# Reading a nanobody interface on ISD11

The target is ISD11 from the yeast Hanseniaspora, a small protein involved in mitochondrial iron–sulfur cluster assembly.

Target sequence: MSAAAKTVLNTSKHLNEQTISSLKASYMNNIQLFTNYNFREYFKRKYSKEFDTLHKEFIANDASAVNHYYKLTEELRLIKRQTIINQLYKFDELIVESK

Starting nanobody (VHH): QVKLQESGGGLVQPGESLTLSCAVSVRSFSTYIMGWYRQAPGKQREMVASILGVGLAFYLDSVKGRFTVSRDNTKNTVKLQMNSLKPEDTAIYYCNANRFPGESDDDYWGQGTQVTVSS

This is the structural model for those sequences.
Amino acid sequence: MSAAAKTVLNTSKHLNEQTISSLKASYMNNIQLFTNYNFREYFKRKYSKEFDTLHKEFIANDASAVNHYYKLTEELRLIKRQTIINQLYKFDELIVESK
Amino acid sequence: QVKLQESGGGLVQPGESLTLSCAVSVRSFSTYIMGWYRQAPGKQREMVASILGVGLAFYLDSVKGRFTVSRDNTKNTVKLQMNSLKPEDTAIYYCNANRFPGESDDDYWGQGTQVTVSS
């Protein structure tokens, strides 16, 4: 199997109505962790539009749906990582103040 | 005491490029979401680009493909590369720092730098 064929197989395993819905739910759950209202509302609007587009691409069997799904998956991983960094920073601040 | 200082603004002709830079005086720079906002006379301030500490960037639709935001977490700087400038890009550009996520809504702003695009 070529690298492109392996990519297509992984895509069809991961790209379906259930995985799209689960990814969207994970985004909305992580967006709710934002304490800053402006960024929370910005991300909510941005990714709601992104998922509407992805769903339309998927229903239409548009070739771009695959790359769009994986791009959203990578962006979620980065969002989760940023949240962890900020939590670690807040934890360090509390330790310094208690001393 | 977050201090932000923009530089790189100026007068250019349509189609030319500018690079804006923002120097940020903070500890833990990577915990801040950095942003570039702009305000033209008589208009509301709008986000042009923003970038998370981890490097994920977001853009206003009208500048996507022409503008690139970047950050250097070792030098505490943010840059906005503006290519193919148009008269509609004329505005005061502001650097902004905000945490994400955090307990408080900490917005910090620079003084702004004027960008003027005219023929």

The site has an aromatic patch (target F34, F39, Y42, F43 and Y47), a helical stretch that mixes aliphatic and amide side chains (target L78, I79, Q82 and N86), and a charged loop just beyond target Y89. The binder's CDR2 lies along the helical stretch and reaches the aromatic patch, while CDR1 meets target Q82, N86 and Y89. CDR3 spans from the patch to the charged loop.

Nothing here is measured: the structures and the effects on binding all come from a structure prediction model. Each mutant is compared with the reference, meaning the best design so far. Swaps always refer to the binder, and numbering runs sequentially along each chain instead of following an antibody scheme.

## CDR2 and its neighbours along the helix

Swap in L52→H + V54→I + L56→P and the nanobody is predicted to end up a much weaker binder. In the starting design, binder L52, V54 and L56 form a nonpolar strip against target E75, L78, I79 and Q82. The mutant cannot be placed reliably, so its contacts are unknown. A polar histidine and a backbone-constraining proline could each disrupt that strip.

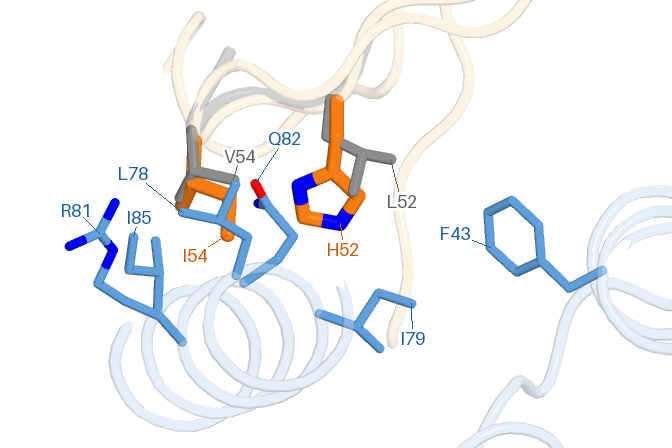
V54→I and L52→H are overlaid on the reference pose near target L78, I79 and Q82, with old side chains gray, new ones orange and target residues blue. Here and below, any dashes link polar atoms that lie close in one sampled model; only those that persist from model to model count as bonds in the text.

I33→M + V54→D + P101→V + G102→P appears, in the model, to impair binding severely. In the reference, binder I33 touches target F39, binder P101 rests on target T83 and N86, and the backbone of binder G102 hydrogen-bonds to target T35. No dependable pose emerges. Aspartate beside target L78 is a plausible liability, since burying a charge is costly, but no single swap can be blamed.

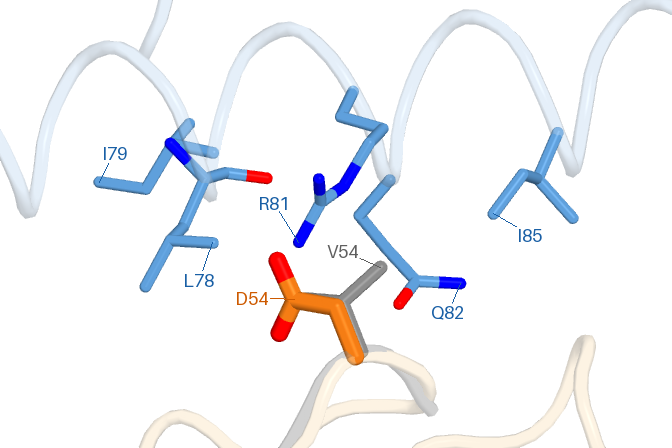
V54→D is overlaid on the reference pose beside target L78, R81 and Q82.

Under S28→T + T31→E + L56→V + R99→F, the interface is expected to become far weaker. Binder S28, T31 and R99 originally gather around target Y89, with the arginine also forming a salt bridge to target E93. Phenylalanine cannot keep that bridge, and the new glutamate adds negative charge near an acidic loop. Either may matter, though the mutant's position is unresolved.

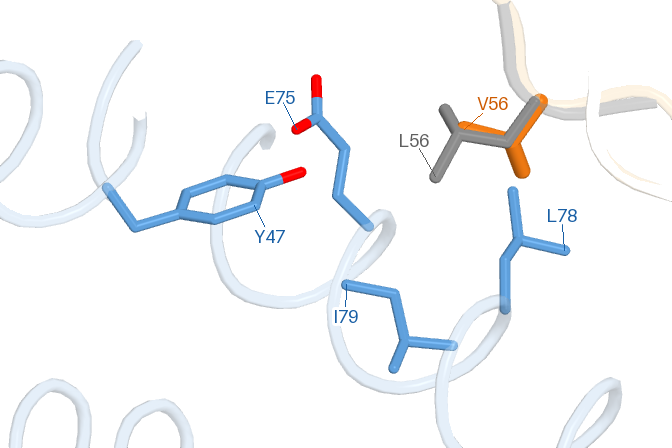
L56→V is shown on the reference pose with target E75, L78 and I79.

With G53→A + L56→N + D107→F swapped in, predicted binding ends up much weaker. Binder G53 normally hydrogen-bonds through its backbone to target Q82, while binder D107 only grazes target N36. The model settles on no clear arrangement. Alanine may crowd the CDR2 turn, and asparagine is probably a poor partner for target L78 and I79.

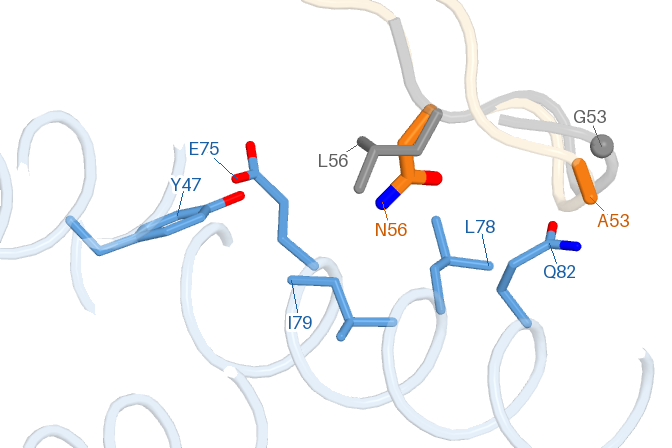
L56→N and G53→A are superimposed on the reference pose near target L78, I79 and Q82.

V54→G alone appears to impair modelled binding greatly. The valine covers target L78 and Q82 and makes a backbone hydrogen bond to the latter. Without it, the binder has no trustworthy placement. This loss belongs to one position: glycine removes the nonpolar side chain and probably loosens the turn as well.

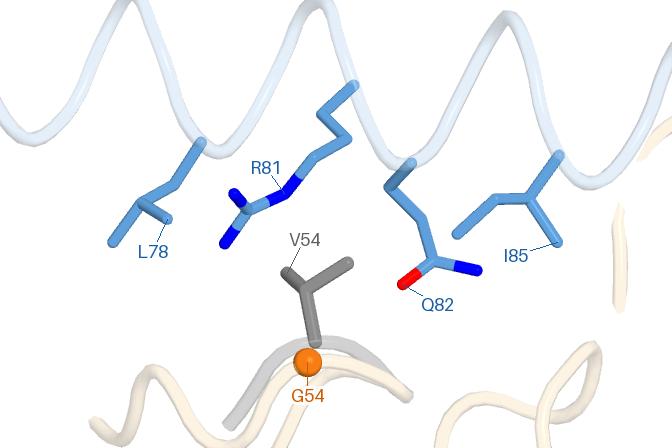
V54→G is drawn on the reference pose facing target L78, R81 and Q82.

## CDR1 and CDR3 around the target's loops

Under T31→F + F100→Q + P101→Y, the interface is predicted to become weaker. In the reference, binder F100 lies against target F34 and Q82, and the backbones of binder T31 and F100 bond to target N86. The new contacts are uncertain. Glutamine gives up a hydrophobic surface, and the added rings may not fit where compact residues sit. The starting design remains the reference.

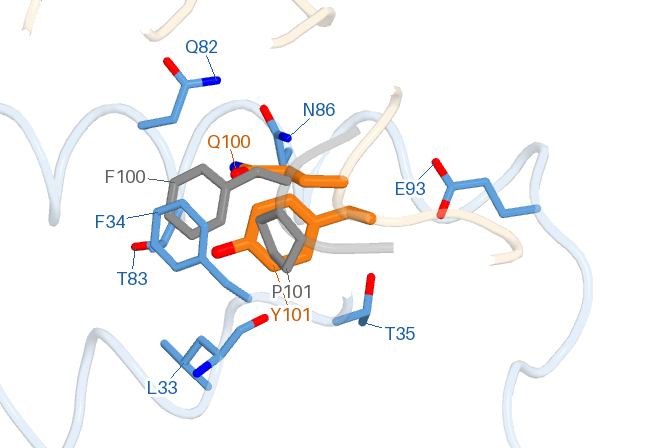
F100→Q and P101→Y are shown with target F34, Q82, T83 and N86.

Swap in S28→R + F100→L + E103→Y + Y108→R and the computed result is a stronger binder. Binder R28 keeps the serine's contact with target Y89 and adds a salt bridge to target D92. Binder L100 lies against target T35, N36 and F39 instead of F34 and Q82, keeping the backbone bond to target N86.

Binder Y103 trades a salt bridge with target K90 for packing on target N86 and K90, plus hydrogen bonds to target T35 and the K90 backbone. Binder R108 makes no lasting contact. Elsewhere, binder D61 loses its salt bridge to target K49, and binder N98 leaves target F39. A closer fit to the target's loops may outweigh these losses, but the credit belongs to the set. All four swaps enter the new reference.

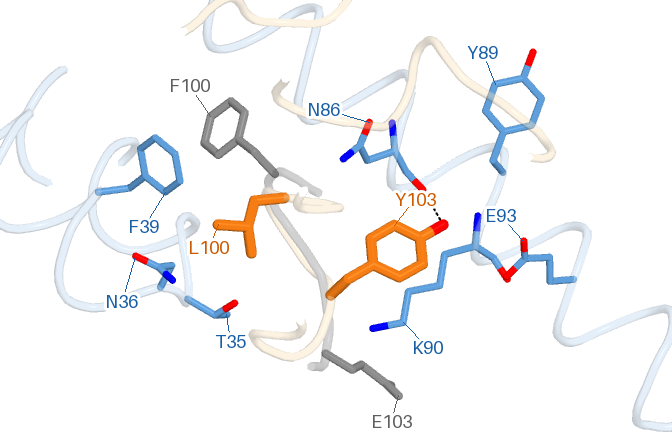
F100→L and E103→Y are shown among target T35, N36, F39, N86 and K90.

R28→Y + I33→D + L56→I + R99→K appears to impair predicted binding sharply. Tyrosine cannot reproduce the salt bridge to target D92, and aspartate brings a charge to where binder I33 meets target F34 and F39. Both are reasonable suspects, although there is no reliable structure to check them against.

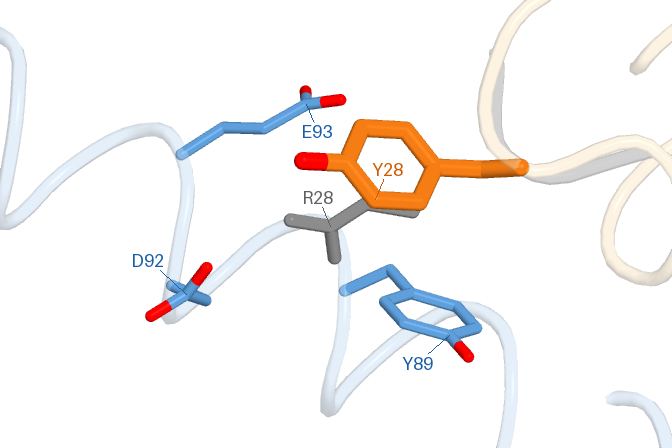
R28→Y is overlaid on the reference pose beside target Y89, D92 and E93.

Under L52→V + P101→S + Y103→R, the modelled interface becomes far weaker. In this reference, binder L52 touches target F34 and Q82, and binder P101 nestles among target L33, F34, Q82 and T83. The mutant's pose is undetermined. Valine and serine may leave those surfaces poorly covered, while arginine may be repelled by target K90.

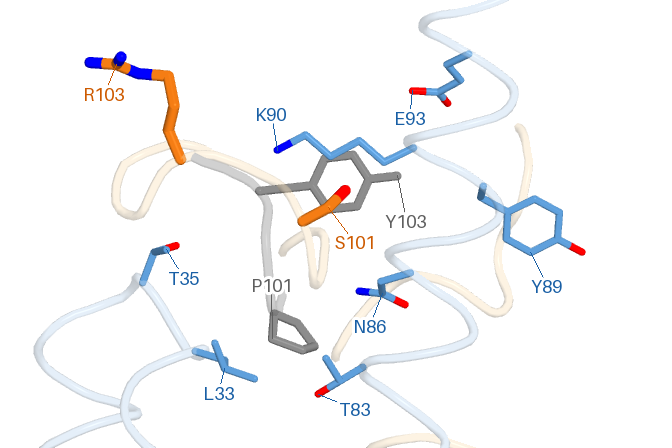
P101→S and Y103→R are placed on the reference pose near target L33, T83, N86 and K90.

Swapping in L56→N + Y59→Q + L100→R + D105→I is expected to leave a much weaker binder. Both leucines have hydrophobic partners, target L78 and I79 for binder L56 and target F39 for binder L100, which probably suit polar replacements badly. Isoleucine also lacks the polar side chain of binder D105, a hydrogen-bond partner of target N36. The model offers no firm placement.

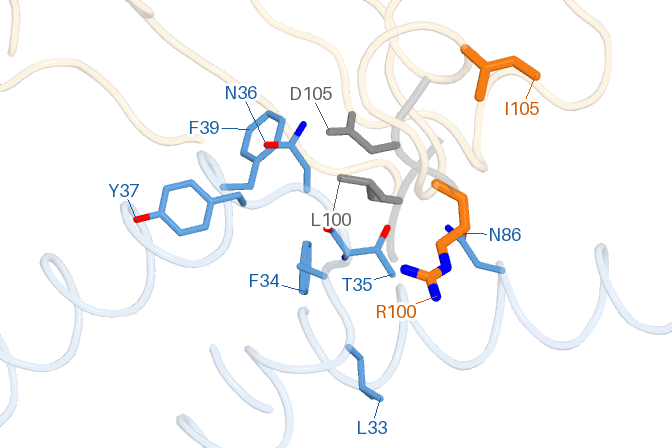
L100→R and D105→I are superimposed on the reference pose by target T35, N36 and F39.

## The aromatic patch and the helix beside it

F58→H + Y59→L + R99→F + L100→W appears to impair computed binding badly. Binder F58 ordinarily sits among target Y42, F43, K46 and Y47, where a smaller, more polar histidine may pack less well. The salt bridge from binder R99 to target E93 is no longer possible, and tryptophan may be too bulky at position 100. With the pose in doubt, these remain inferences.

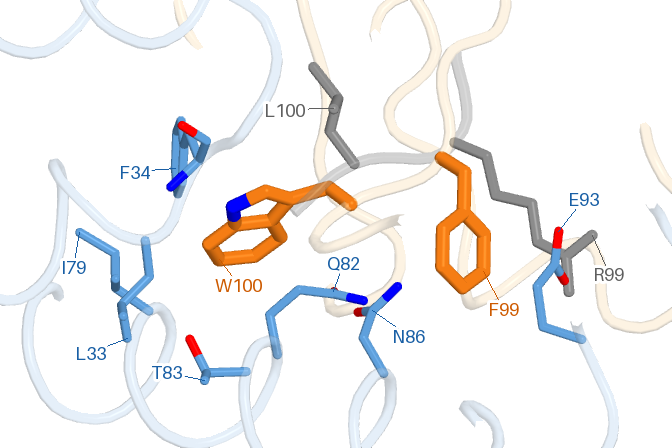
L100→W and R99→F are shown with target F34, Q82, N86 and E93.

Under G53→S, the interface is predicted to become far weaker. Serine keeps the backbone bond to target Q82 and adds another hydrogen bond to it, while binder L100 gains contact with target F34. The contacts therefore do not explain the loss. Perhaps the turn needs glycine's small size or backbone freedom, which would also fit the earlier mutant containing alanine.

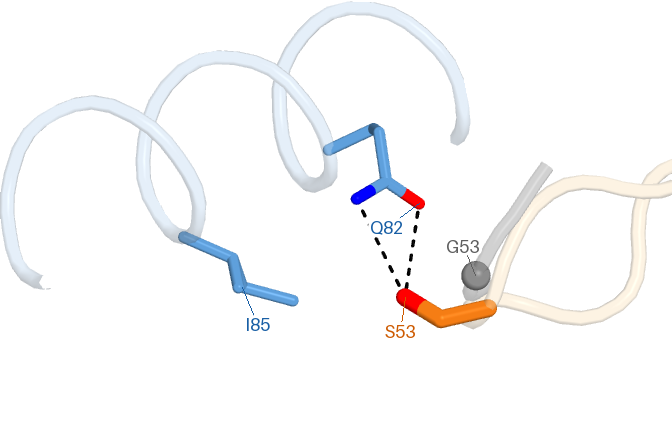
G53→S is shown next to target Q82 and I85.

Swap in P101→V and the nanobody ends up a stronger binder in the model. Valine keeps the contact with target F34 and the backbone bond to target N86, but gives up proline's packing on target L33, Q82 and T83. Next door, binder L100 gains target F34 and a backbone-to-backbone bond with target T35, while losing its packing on target N36 and its bond to target N86. Binder N98 returns to target F39.

Removing the proline ring may let CDR3 settle more favorably. This swap, which joins the reference, also appeared in an earlier losing combination: a poor mutant can contain a useful change.

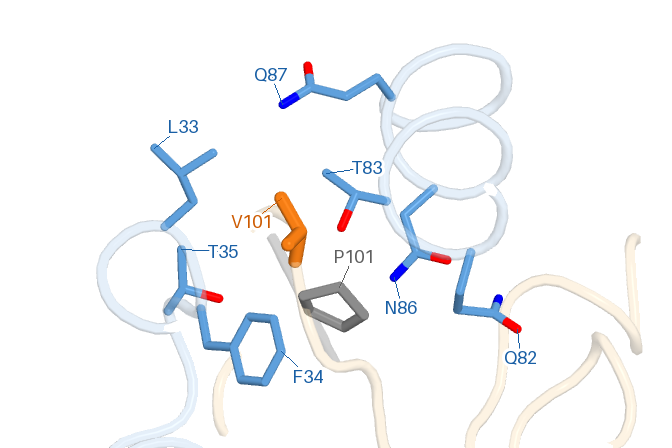
P101→V is shown among target L33, F34, T83 and N86.

R27→Y + V54→I + L56→Y + V101→I appears to weaken predicted binding greatly. Binder Y27 gains packing on target D92 and V96, and binder I101 exchanges target F34 for L33, T83 and Q87. In CDR2, I54 stops packing against target Q82, Y56 hydrogen-bonds to target E75 but loses target I79, and F58 loses target Y47. The larger residues may unseat CDR2 despite the new contacts.

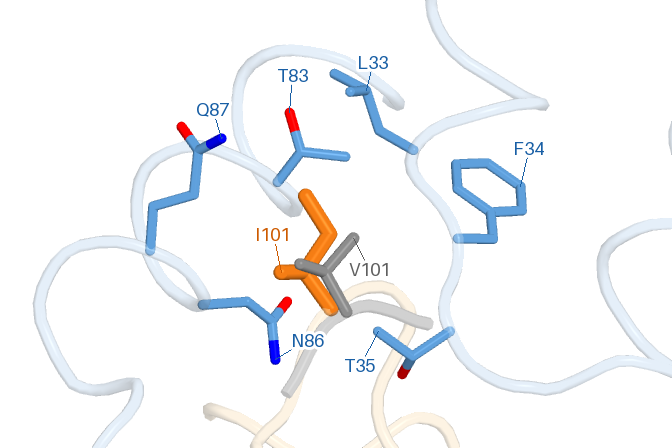
V101→I is shown with target L33, F34, T83 and Q87.

Under V54→G, now made in the updated reference, the computed interface becomes far weaker. Glycine only brushes target L78 and R81, and its backbone bond to target Q82 is gone. Binder S30 also loses its bond to that glutamine, although binder T31 gains one. The same result in two backgrounds suggests that valine both covers the helix and steadies the nearby backbone.

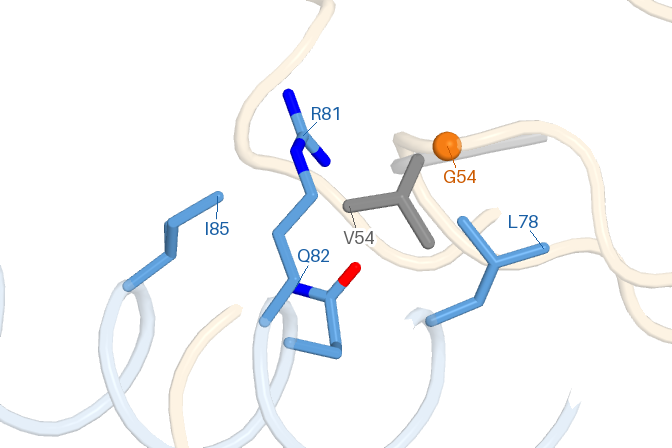
V54→G is shown opposite target L78, R81 and Q82.

## The charged loop and the edges of the site

Swap in R28→W + L52→V + R99→S and the expected result is a much weaker binder. The two arginines form the reference's salt bridges to target D92 and E93, and neither replacement carries a charge. Valine may also fall short of target Q82, which binder L52 touches. No convincing pose is available to separate these effects.

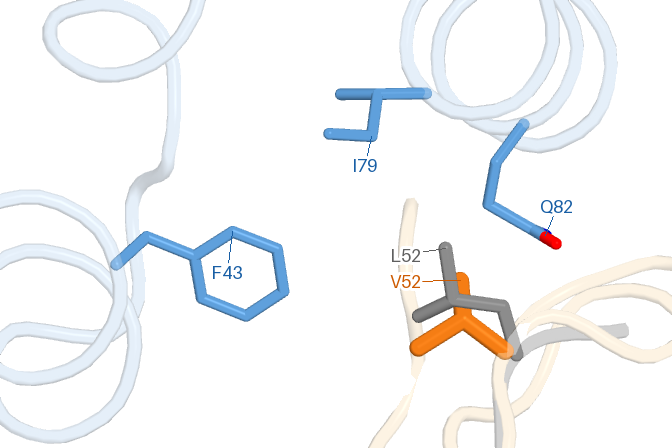
L52→V is overlaid on the reference pose near target F43, I79 and Q82.

R27→S + S104→G + D106→Y appears to improve modelled binding. The original residues have little or no contact with the target, and binder S27 and G104 make no stable contact either. Binder Y106, however, hydrogen-bonds to the backbone of target D92. Binder R99 moves its salt bridge from target E93 to D92 and gains hydrogen bonds with target N36 and Y89. Removing a negative charge near this acidic loop may help, as may glycine's flexibility, but neither is tested alone. All three swaps are carried forward.

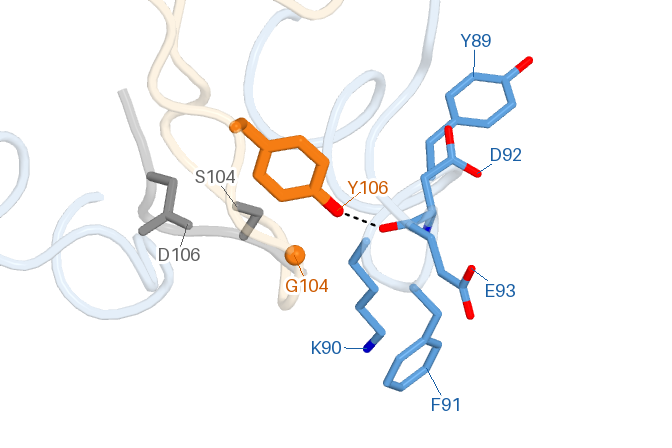
D106→Y and S104→G are shown near target K90, D92 and E93, with the old binder laid onto the new pose.

Under Y32→N + V54→L + L56→P + R108→E, the interface is predicted to become far weaker. Binder Y32 only skims target I95 and binder R108 has no steady partner, so suspicion falls on CDR2. Leucine and proline there could upset the fit around target L78, though the model cannot place this mutant with any certainty.

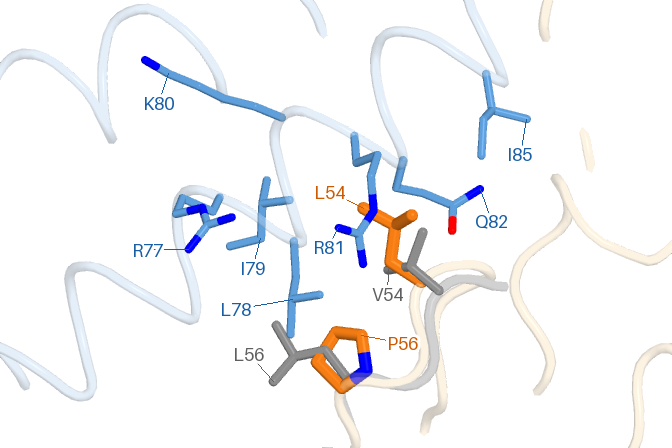
V54→L and L56→P are drawn on the reference pose along target L78, I79, R81 and Q82.

## The interface as a whole

The best design carries R27→S + S28→R + F100→L + P101→V + E103→Y + S104→G + D106→Y + Y108→R, and its predicted binding is far better than that of the start.

Final sequence: QVKLQESGGGLVQPGESLTLSCAVSVSRFSTYIMGWYRQAPGKQREMVASILGVGLAFYLDSVKGRFTVSRDNTKNTVKLQMNSLKPEDTAIYYCNANRLVGYGDYDRWGQGTQVTVSS

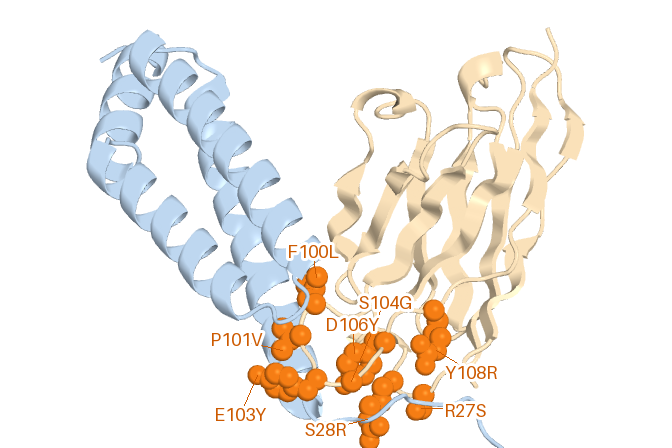
The final complex is shown with the target pale blue, the binder pale orange and the side chains that differ from the start as orange spheres.

Along the helix, the predictions favor leaving CDR2 as it is. The clearest evidence is for glycine at binder position 53 and valine at 54, both making backbone bonds to target Q82. Binder L52 and L56 supply aliphatic packing, and binder I33 and F58 cover the aromatic patch, although these are tested only in combinations.

In CDR3, the predictions favor medium-sized aliphatic residues, L100 and V101, near target F34, with backbone bonds to target T35 and N36. At the charged loop, they favor binder R28 and R99 paired with target D92, and binder Y103 and Y106 bonding to the target's backbone. Among the retained swaps, only P101→V shows its benefit in isolation.

The predictions argue against giving binder position 53 a side chain or removing the one at 54. Less directly, they disfavor polar or charged residues on the hydrophobic contacts, proline or extra bulk in CDR2, and loss of the arginines that face the acidic loop.